# Fitting an antibody to the surface of a peptidylprolyl isomerase

The surface this antibody covers on its target, a peptidylprolyl isomerase, is assembled from strands, loops and short stretches of helix. It mixes aromatic and aliphatic side chains with charged ones, and includes a loop containing a glycine-proline pair.

Target sequence: MSLQIEVTQKGNGDREAKAGDNVSVHYRGALASNGEKFDASHDRSKPLAFKLGAGQAIQGWDQGISGMVVGEKRKLTIPPSLGYGNQKVGPIPAGSILGTNQTVIPV

The binder is an Fv, the paired variable domains of a heavy and a light chain.

Starting design: VH: QVQLKESGPGLVAPSQSLSITCTVSGFSLTSYYVHWVRQPPGKGLEWLGVIYSGGGTDYNSALMSRLSINRDNSKSQVFLKLNSLQTDDTAIYYCARGDGLFTASEGYWGQGTLVTVSA VL: DIQMTQSPASLSASVGETVTITCRASENVRFLLAWYQHKQGKSPQLLVYNISILAEGVPSRFSGSGSGTQFSLKINSLQPEDFGSYYCQHGYRSPYTFGGGTKLEIK

Predicted structure:
Amino acid sequence: MSLQIEVTQKGNGDREAKAGDNVSVHYRGALASNGEKFDASHDRSKPLAFKLGAGQAIQGWDQGISGMVVGEKRKLTIPPSLGYGNQKVGPIPAGSILGTNQTVIPV
Amino acid sequence: QVQLKESGPGLVAPSQSLSITCTVSGFSLTSYYVHWVRQPPGKGLEWLGVIYSGGGTDYNSALMSRLSINRDNSKSQVFLKLNSLQTDDTAIYYCARGDGLFTASEGYWGQGTLVTVSA
Amino acid sequence: DIQMTQSPASLSASVGETVTITCRASENVRFLLAWYQHKQGKSPQLLVYNISILAEGVPSRFSGSGSGTQFSLKINSLQPEDFGSYYCQHGYRSPYTFGGGTKLEIK
């Protein structure tokens, strides 16, 4: 399967995130198979900041966050090849499809 | 403020069991990971294990037959137990908060507690 | 288990110099690589995560780089407070091993 991108809330601007930008996101990550949460920035009250397109996050995020505007929300369904592949990473089983919801916030 | 503090026995005899308590404040154990790390005298850092936000655990493969990690979320405590102690288990033991899978790092650490294993 | 080979084991440098510490992983660890500073009598302190993202409050004279199996920590314009030990750690698959450490002494 390929990366699936669903815009779930429209953003409030016209500047799109592009490769090379520093972005800040709030997110929730869960296993697509059963909905079990494995990470969430809101639980920590701190967004994750990273450079988009620079391999500082999983490939599914580098591809799926590209084009987001501030306040936009997306649901990503991330195949293993764009996630953690055939490797158990923490509580995530090998070969997992990941579901993430994220929003871009002002830096 | 995020804080972690280790409380351990100080001196323990060989063949006995070590128990260390990590008491945390400023965050929920169900939202973060807690790692255990030790440093033997004159040596580097050695990762021991982790308890994930959902309660699952992973351990250092060399120690996994002797090591367990448990927690009590309501008391904000994480417990390390190491059985069948040897003198080379002497080390400073740390607990540390992990920030999640997408950041794969330990951003907050306790002050550490020295455990000496000696006859 | 993934071995992290760190070099040099020790290093002396003068204030104002630039130093580089390297870390080699025995397997590809993706972006899941962090650097820590450990000063005697203190707890370890996170400097860099996800290869090159500076932790909050860390001076910009620190930088991380690398990919896959080869990583570097660079300290520009070395300051007296930078002395101590430095460790890399991967977070790809358990056990999450550390490098052997580098002791940095300031002349």
């Amino acid at each position: 399967m390929s990366l699936q991108i669903e815009v779930t809330q429209k953003g409030n601007g016209d500047r799109e995130a592009k490769a090379g930008d520093n972005v800040s996101v709030h997110y929730r990550g869960a296993l697509a198979s059963n909905g079990e949460k494995f990470d969430a920035s809101h639980d920590r009250s701190k967004p994750l900041a990273f450079k988009l397109g620079a391999g500082q996050a999983i490939q599914g995020w580098d591809q799926g966050i590209s084009g987001m505007v501030v306040g936009e929300k997306r649901k990503l369904t991330i195949p293993p090849s764009l996630g953690y592949g055939n490797q158990k990473v923490g509580p995530i089983p090998a070969g997992s499809i990941l579901g993430t919801n994220q929003t871009v916030i002002p830096v | 403020q995020v804080q972690l503090k280790e409380s351990g026995p100080g001196l323990v005899a060989p063949s006995q069991s070590l128990s260390i308590t990590c008491t945390v404040s400023g965050f929920s154990l169900t939202s973060y990971y807690v790692h255990w790390v030790r440093q033997p005298p004159g040596k580097g850092l050695e990762w021991l294990g982790v308890i994930y936000s959902g309660g699952g655990t992973d351990y250092n493969s060399a120690l996994m037959s002797r090591l367990s990690i448990n927690r009590d979320n309501s008391k904000s405590q994480v417990f390390l137990k190491l059985n069948s102690l040897q003198t080379d288990d002497t080390a400073i033991y740390y607990c540390a908060r992990g920030d999640g899978l997408f950041t794969a790092s330990e951003g907050y650490w306790g002050q550490g507690t020295l455990v000496t294993v000696s006859a | 288990d993934i071995q992290m080979t760190q070099s040099p084991a020790s290093l002396s440098a003068s204030v104002g110099e630039t130093v580089t510490i390297t870390c080699r992983a025995s397997e590809n660890v993706r972006f899941l690589l962090a650097w820590y500073q450990h000063k005697q009598g203190k707890s370890p302190q996170l400097l860099v995560y996800n290869i090159s993202i500076l932790a909050e409050g860390v001076p910009s004279r620190f930088s991380g780089s690398g990919s896959g199996t080869q990583f570097s920590l660079k300290i520009n314009s070395l300051q007296p407070e930078d002395f101590g030990s430095y460790y890399c750690q991967h977070g790809y698959r358990s056990p999450y091993t550390f490098g052997g450490g580098t002791k940095l002494e300031i002349k």

All structures and binding outcomes described here are computed, with no measurement behind them. Numbering runs sequentially along each chain. Antibody residues are labelled heavy or light, and all others belong to the target. Each variant is built on, and compared with, the working design, meaning the best one so far.

## The heavy and light loops across the site

At the start, several complementarity-determining regions (CDRs) meet the target loop from Gln87 to Pro91. Heavy Tyr33 and heavy Tyr52 rest against Pro91, heavy Asp58 forms a salt bridge with Lys88, and light Tyr96 hydrogen-bonds to the Gly90 backbone. Elsewhere, light Phe31 lies against Gln56, Ala57, Ile58 and Tyr84.

The first variant is heavy G100N + light Y92K. Heavy Gly100 grazes Asp39, while light Tyr92 lies against Gln87 and Val89. The ranking hardly moves, so the starting design stays. Both new side chains make only marginal contacts. The pose shifts, bringing heavy Phe102 onto Leu48 but breaking hydrogen bonds to the backbones of Phe38 and Gly83, so gains and losses may cancel.

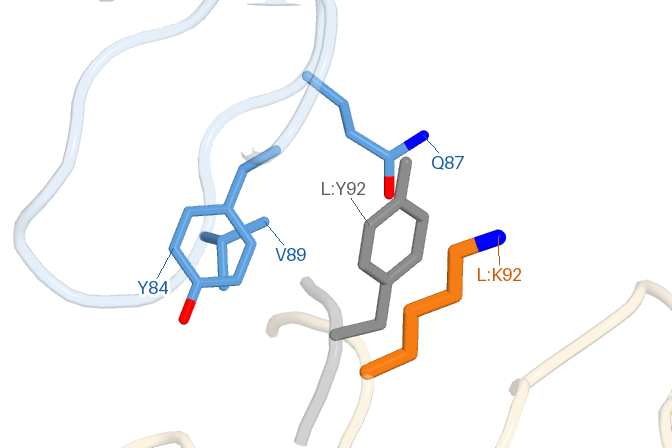
Light Y92K beside Tyr84, Gln87 and Val89, with the old side chain gray, the new one orange and target residues blue. These views use one predicted model apiece and draw its polar contacts as dashes; the text goes by what most predictions agree on, which may be fewer bonds.

Heavy Y52D + light R93N replaces a tyrosine covering Gly90 and Pro91 and an arginine touching Gln87. This variant ranks far lower and is dropped. No reliable pose emerges. Aromatic rings stack well against proline, so losing the tyrosine is a plausible cause, although either replacement could contribute.

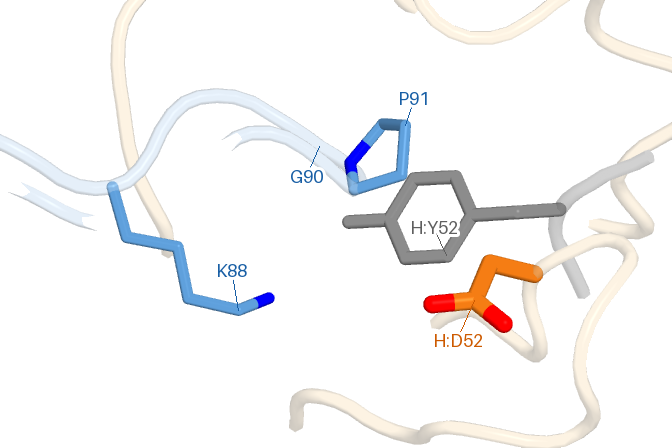
Heavy Y52D with target Lys88, Gly90 and Pro91.

In heavy Y32K + F102M, both original rings are only loosely engaged, the tyrosine with Asp43 and the phenylalanine with Tyr84. The variant outperforms the start in silico and becomes the working design. Neither new side chain holds a steady contact, but the antibody moves. Heavy Leu101 reaches Asp39, and light Phe31 trades Ile58 for Leu48 and a backbone-to-backbone hydrogen bond with Gln56. The bonds to the Phe38 and Gly83 backbones disappear. Any benefit therefore seems indirect, perhaps from a better overall seating.

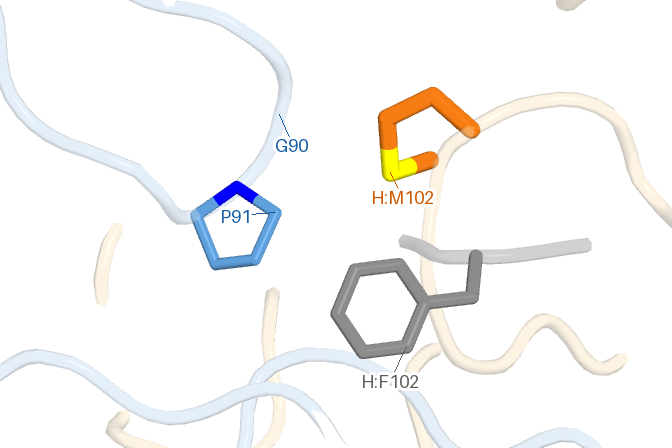
Heavy F102M with target Gly90 and Pro91, the old binder superimposed on the new pose.

Heavy D99Y + G100T alters an aspartate near the similarly charged Asp43 and a glycine that now brushes Phe38, Asp39 and Pro91. It ranks lower and is set aside. The tyrosine meets Arg44, while the threonine contacts Phe38 and Pro91 and hydrogen-bonds to the Phe38 backbone. However, the pose shifts, and light Phe31 loses Leu48 and its bond to Gln56. Local gains may have come at the light chain's expense.

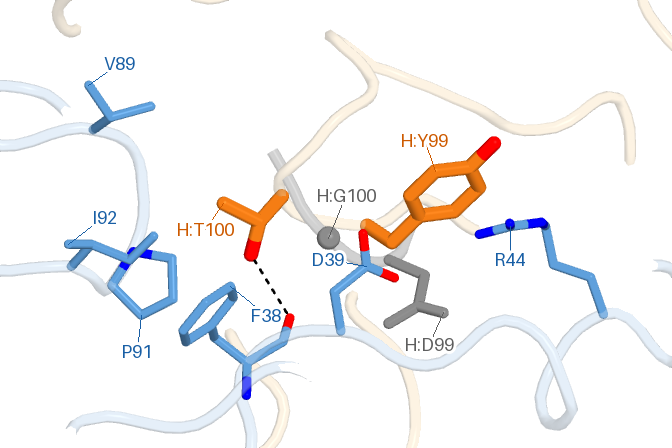
Heavy D99Y + G100T with target Phe38, Asp39, Arg44 and Pro91, the old binder superimposed on the new pose.

## Around target Phe38 and Tyr84

Heavy L101P + light R30M replaces a leucine touching Phe38, Asp39, Val89 and Ile92, and an arginine skimming Gly55, Gln56, Ala57 and Tyr84. The pair ranks higher, and both replacements are carried forward. In a shifted pose, heavy Pro101 fits against Phe38, Asp39, Tyr84 and Ile92, and its backbone hydrogen-bonds to Tyr84. Light Met30 also settles against Tyr84, while heavy Ser31 and heavy Lys32 reach Asp43. Proline may hold the loop in a suitable shape, and methionine offers a flexible nonpolar partner for an aromatic ring, but their contributions cannot be separated.

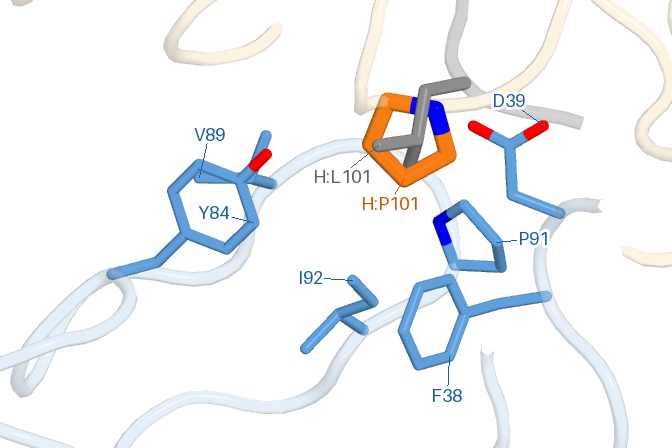
Heavy L101P among target Phe38, Asp39, Tyr84 and Ile92.

Next comes heavy K32E + light F31V. The lysine contacts Asp43 and Arg44, and the phenylalanine spans Gln56, Ala57, Ile58 and Tyr84. The variant underperforms by a wide margin in silico and is discarded. Glutamate only grazes Asp43, and valine retains just Gln56. Valine is probably too short to cover this largely nonpolar patch, though a negative charge near Asp43 may also hurt.

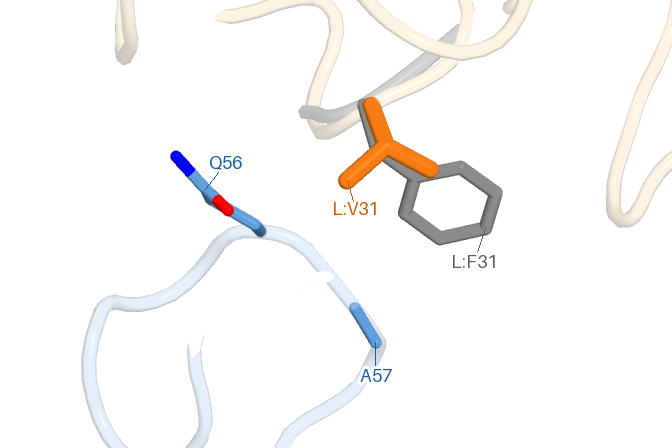
Light F31V with target Gln56 and Ala57, the old binder superimposed on the new pose.

Heavy P101R + light F31W changes the same phenylalanine along with the proline seated against Phe38, Asp39, Tyr84 and Ile92. The ranking falls steeply, and neither is kept. Tryptophan preserves the phenylalanine's partners, whereas arginine finds no stable contact. This points toward the arginine, whose long, charged side chain is a poor match for a mostly hydrophobic site.

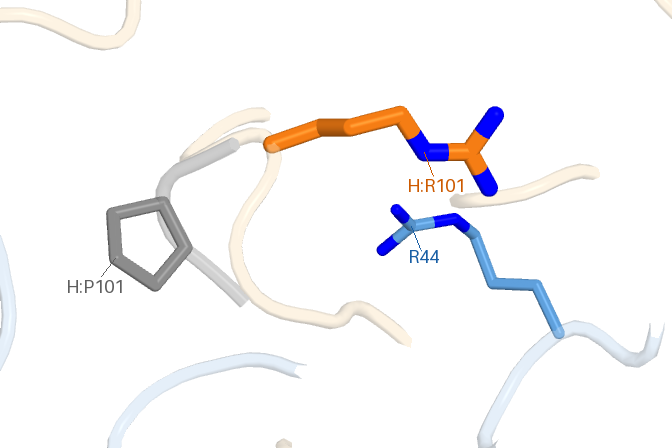
Heavy P101R with target Arg44, the old binder superimposed on the new pose.

Heavy P101V + light Y92F replaces that proline again, together with the tyrosine on Gln87 and Val89. It ranks lower, leaving the working design unchanged. Phenylalanine keeps both partners. Valine touches Phe38, Val89 and Ile92, and its backbone hydrogen-bonds to Asp39 and Tyr84. These contacts do not explain the decline, although the loss of proline's rigidity might.

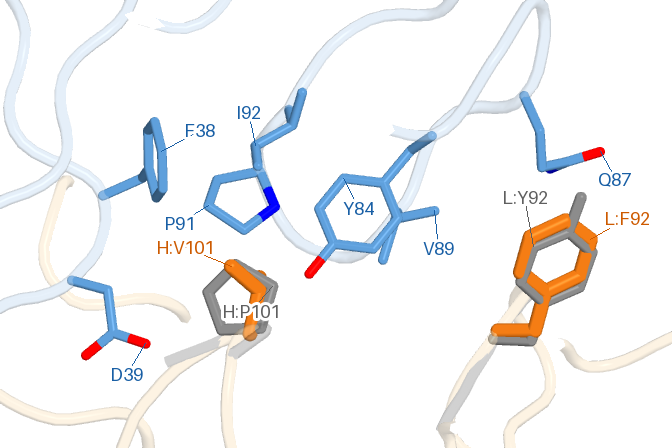
Heavy P101V + light Y92F with target Phe38, Asp39, Tyr84, Gln87, Val89 and Ile92.

## The charged patch and the Gly90-Pro91 loop

In heavy S31D + K32N, both original residues touch Asp43, and the lysine also lies against the positive Arg44. This variant outperforms the working design in silico and takes its place. Heavy Asp31 forms a salt bridge with Lys37, despite sitting near Asp43, while heavy Asn32 makes only faint contact. The new ion pair and the removal of lysine's repulsion could both help. The charge match remains imperfect, since the positive heavy Arg97 moves against Arg44 along with heavy Asp99.

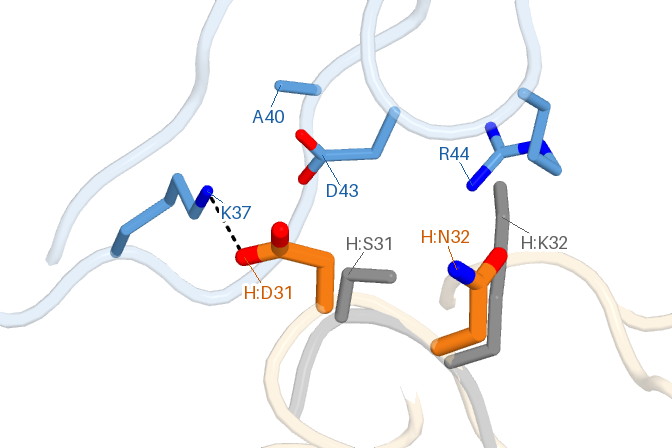
Heavy S31D + K32N beside target Lys37, Asp43 and Arg44.

Heavy Y52L + P101D exchanges the ring on Gly90 and Pro91 and the proline on Phe38, Asp39 and Ile92. It ranks far lower and is not retained. The complex has no dependable pose. Leucine lacks a flat stacking face, and aspartate is costly to bury among nonpolar groups, so either could be responsible.

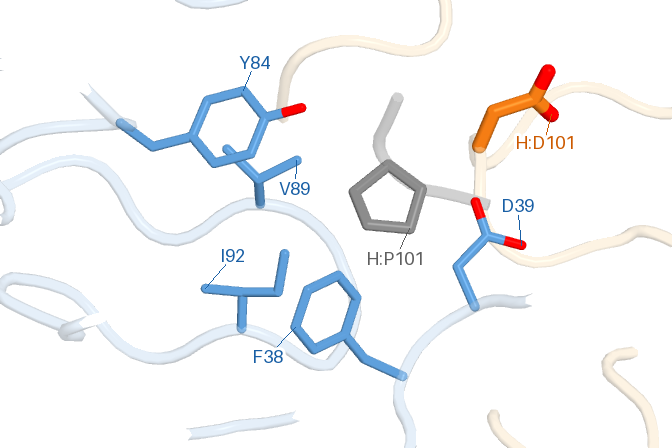
Heavy P101D with target Phe38, Asp39, Tyr84 and Ile92.

Heavy Y33S + light I53L involves a tyrosine that touches Pro91 and has by now regained its hydrogen bond to the Phe38 backbone, plus an isoleucine on Phe50 and Gln56. The result is about level, and the working design stands. Serine loses the tyrosine's contacts, but heavy Pro101 takes up Pro91, and leucine adds Ala49 to the isoleucine's partners. Such compensation may be why this ring can be spared.

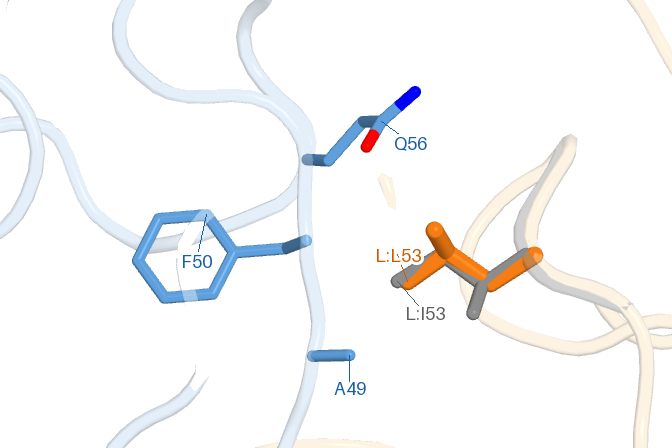
Light I53L against target Ala49, Phe50 and Gln56.

Heavy N32K + Y52K puts lysines in place of the asparagine near Asp43 and Arg44 and the tyrosine on Gly90 and Pro91. In silico it underperforms severely and is rejected. Its pose is too uncertain for contacts to be read. Because an earlier working design accommodated heavy Lys32, suspicion falls mainly on the loss of the tyrosine.

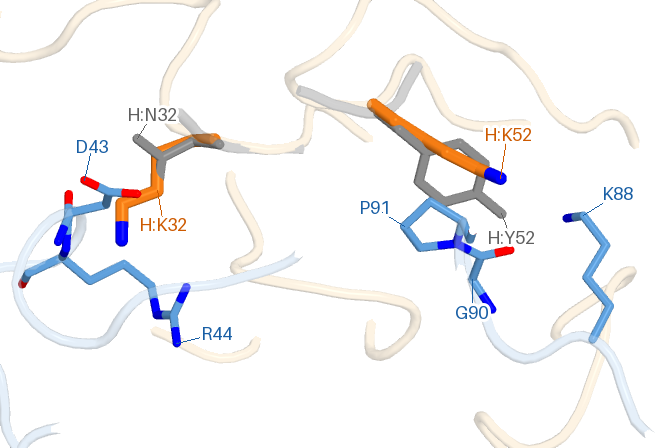
Heavy N32K + Y52K with target Asp43, Arg44, Lys88, Gly90 and Pro91, the variant superimposed on the earlier pose.

## The heavy loops and the light-chain flank

Heavy R97K + light I53K changes the arginine pressed against Arg44 and the isoleucine on Phe50 and Gln56. It ranks about the same and is not adopted. Heavy Lys97 only brushes Asp43 and Arg44, and light Lys53 keeps Phe50 alone. Light Asn50 loses a hydrogen bond to Gln56 as the heavy Met102 backbone gains one to Asp39, suggesting an even trade.

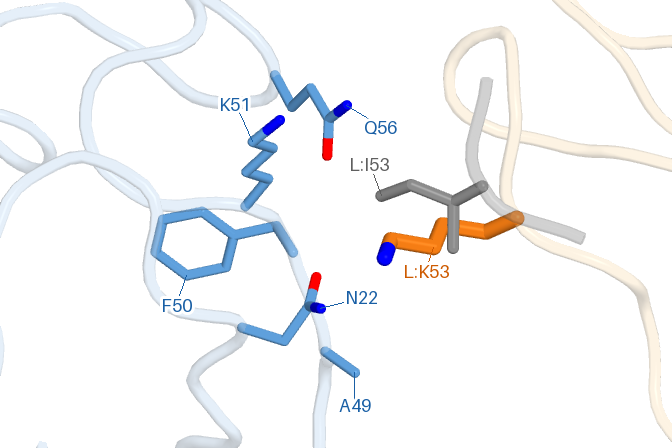
Light I53K with target Ala49, Phe50, Lys51 and Gln56.

Heavy Y52D + light E56Y replaces the tyrosine over Gly90 and Pro91 and a glutamate that just reaches Lys46. The variant falls far below the working design, which is retained. Neither new residue holds on to the target, and light Tyr96 loses its hydrogen bond to the Gly90 backbone. Heavy Tyr52 may thus support the light chain's contact with this loop as well as making its own.

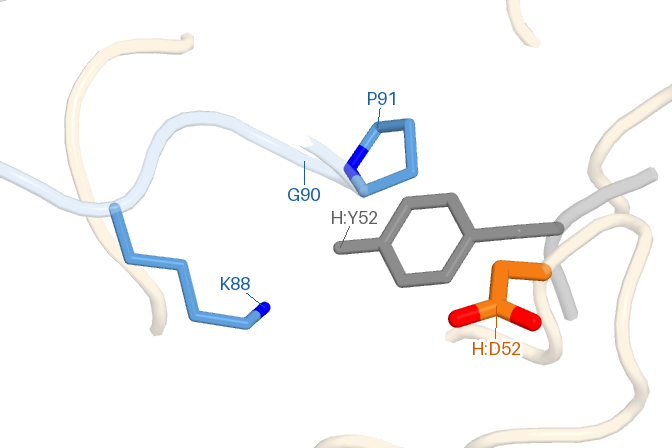
Heavy Y52D shown with target Lys88, Gly90 and Pro91.

In heavy D99G + G100Y, the original aspartate forms a salt bridge with Arg44, and the glycine grazes Asp39 and Arg44. The ranking is essentially unchanged, so neither replacement goes forward. Heavy Gly99 makes no lasting contact, but heavy Tyr100 lies against Asp39 and Arg44, and heavy Glu106 takes over the salt bridge. Arg44 can apparently be satisfied by another acidic partner.

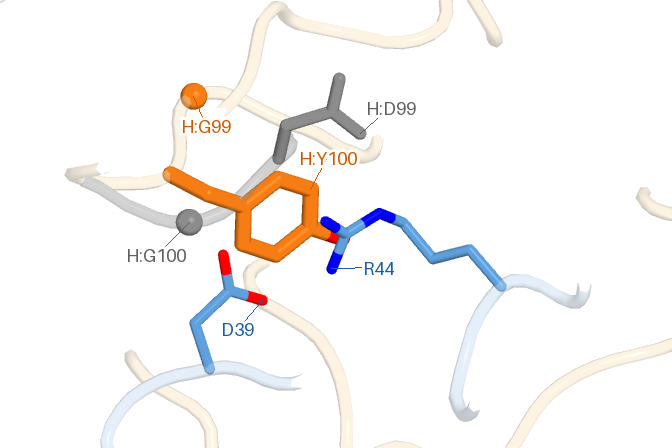
Heavy D99G + G100Y beside target Asp39 and Arg44.

Heavy D31P + light Y49R alters the aspartate that pairs with Lys37 beside Asp43, and a framework tyrosine on Leu48. It roughly ties with the working design, which stays. Proline keeps the Asp43 contact, arginine skims Leu48 and Ala49, and heavy Asn32 gains a hydrogen bond to the Asp43 backbone. That bond and reduced repulsion may offset the loss of salt bridges to Lys37 and Arg44.

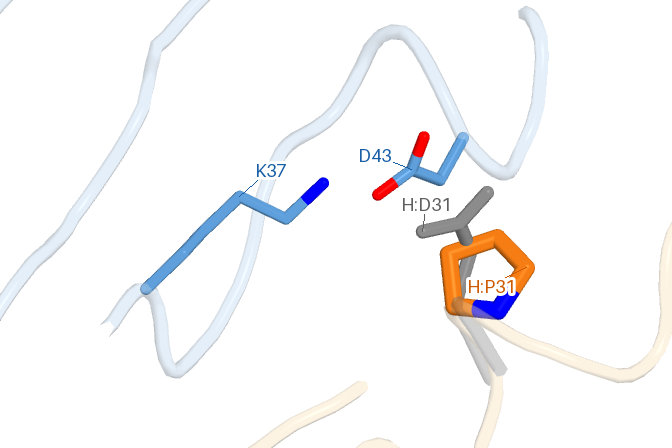
Heavy D31P with target Lys37 and Asp43.

Heavy Y52K + light L32V replaces the tyrosine on Gly90 and Pro91 and a leucine in faint contact with Tyr84 and Val89. It ranks much lower and is discarded. No trustworthy pose is found. The valine's effect is not isolated, but the result matches every other variant lacking heavy Tyr52.

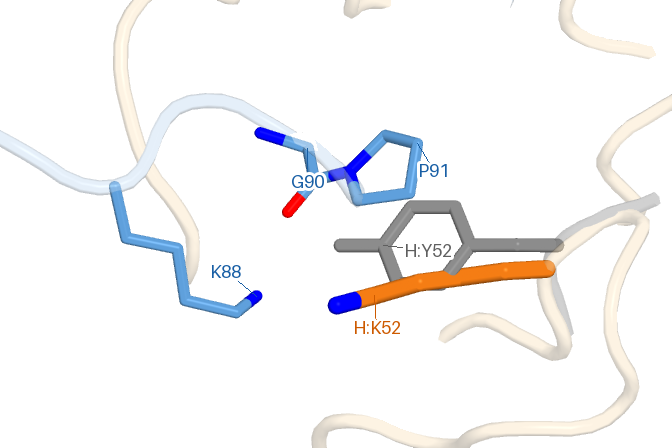
Heavy Y52K with target Lys88, Gly90 and Pro91, the variant superimposed on the earlier pose.

## The interface as a whole

The best design carries heavy S31D + Y32N + L101P + F102M and light R30M. It ranks far higher than the start, and its interface is predicted with confidence.

Final design: VH: QVQLKESGPGLVAPSQSLSITCTVSGFSLTDNYVHWVRQPPGKGLEWLGVIYSGGGTDYNSALMSRLSINRDNSKSQVFLKLNSLQTDDTAIYYCARGDGPMTASEGYWGQGTLVTVSA VL: DIQMTQSPASLSASVGETVTITCRASENVMFLLAWYQHKQGKSPQLLVYNISILAEGVPSRFSGSGSGTQFSLKINSLQPEDFGSYYCQHGYRSPYTFGGGTKLEIK

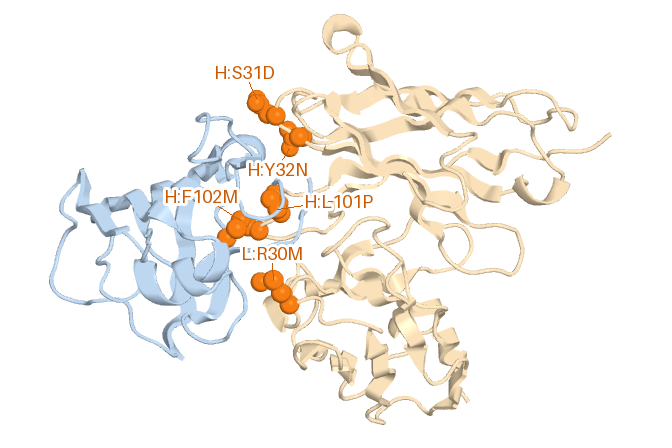
The final complex, with the target pale blue, the binder pale orange and side chains that differ from the start as orange spheres.

The predictions most consistently favor keeping heavy Tyr52 against Gly90 and Pro91. Every variant with aspartate, leucine or lysine there ranks far lower, though each carries a second replacement. Heavy Asp58, light Tyr92, light Arg93 and light Tyr96 add further contacts with that loop.

Against Phe38 and Ile92, the predictions favor a compact, rigid proline at heavy 101, with its backbone bonded to Tyr84. They also favor an aromatic ring at light 31, spanning Gln56 to Ile58 and Tyr84. Methionines extend the nonpolar contact: light Met30 meets Tyr84, and heavy Met102, initially unengaged, ends up against Tyr27, Ile58 and Trp61.

Around Lys37, Asp43 and Arg44, the favored combination is an acidic heavy 31 with a neutral heavy 32, although individual salt bridges appear exchangeable. Heavy 33, heavy 97, light 49 and light 53 also tolerate the paired replacements tried. For predicted binding, the changes to avoid are removing the ring at heavy 52, placing a charge at heavy 101 and shrinking light 31.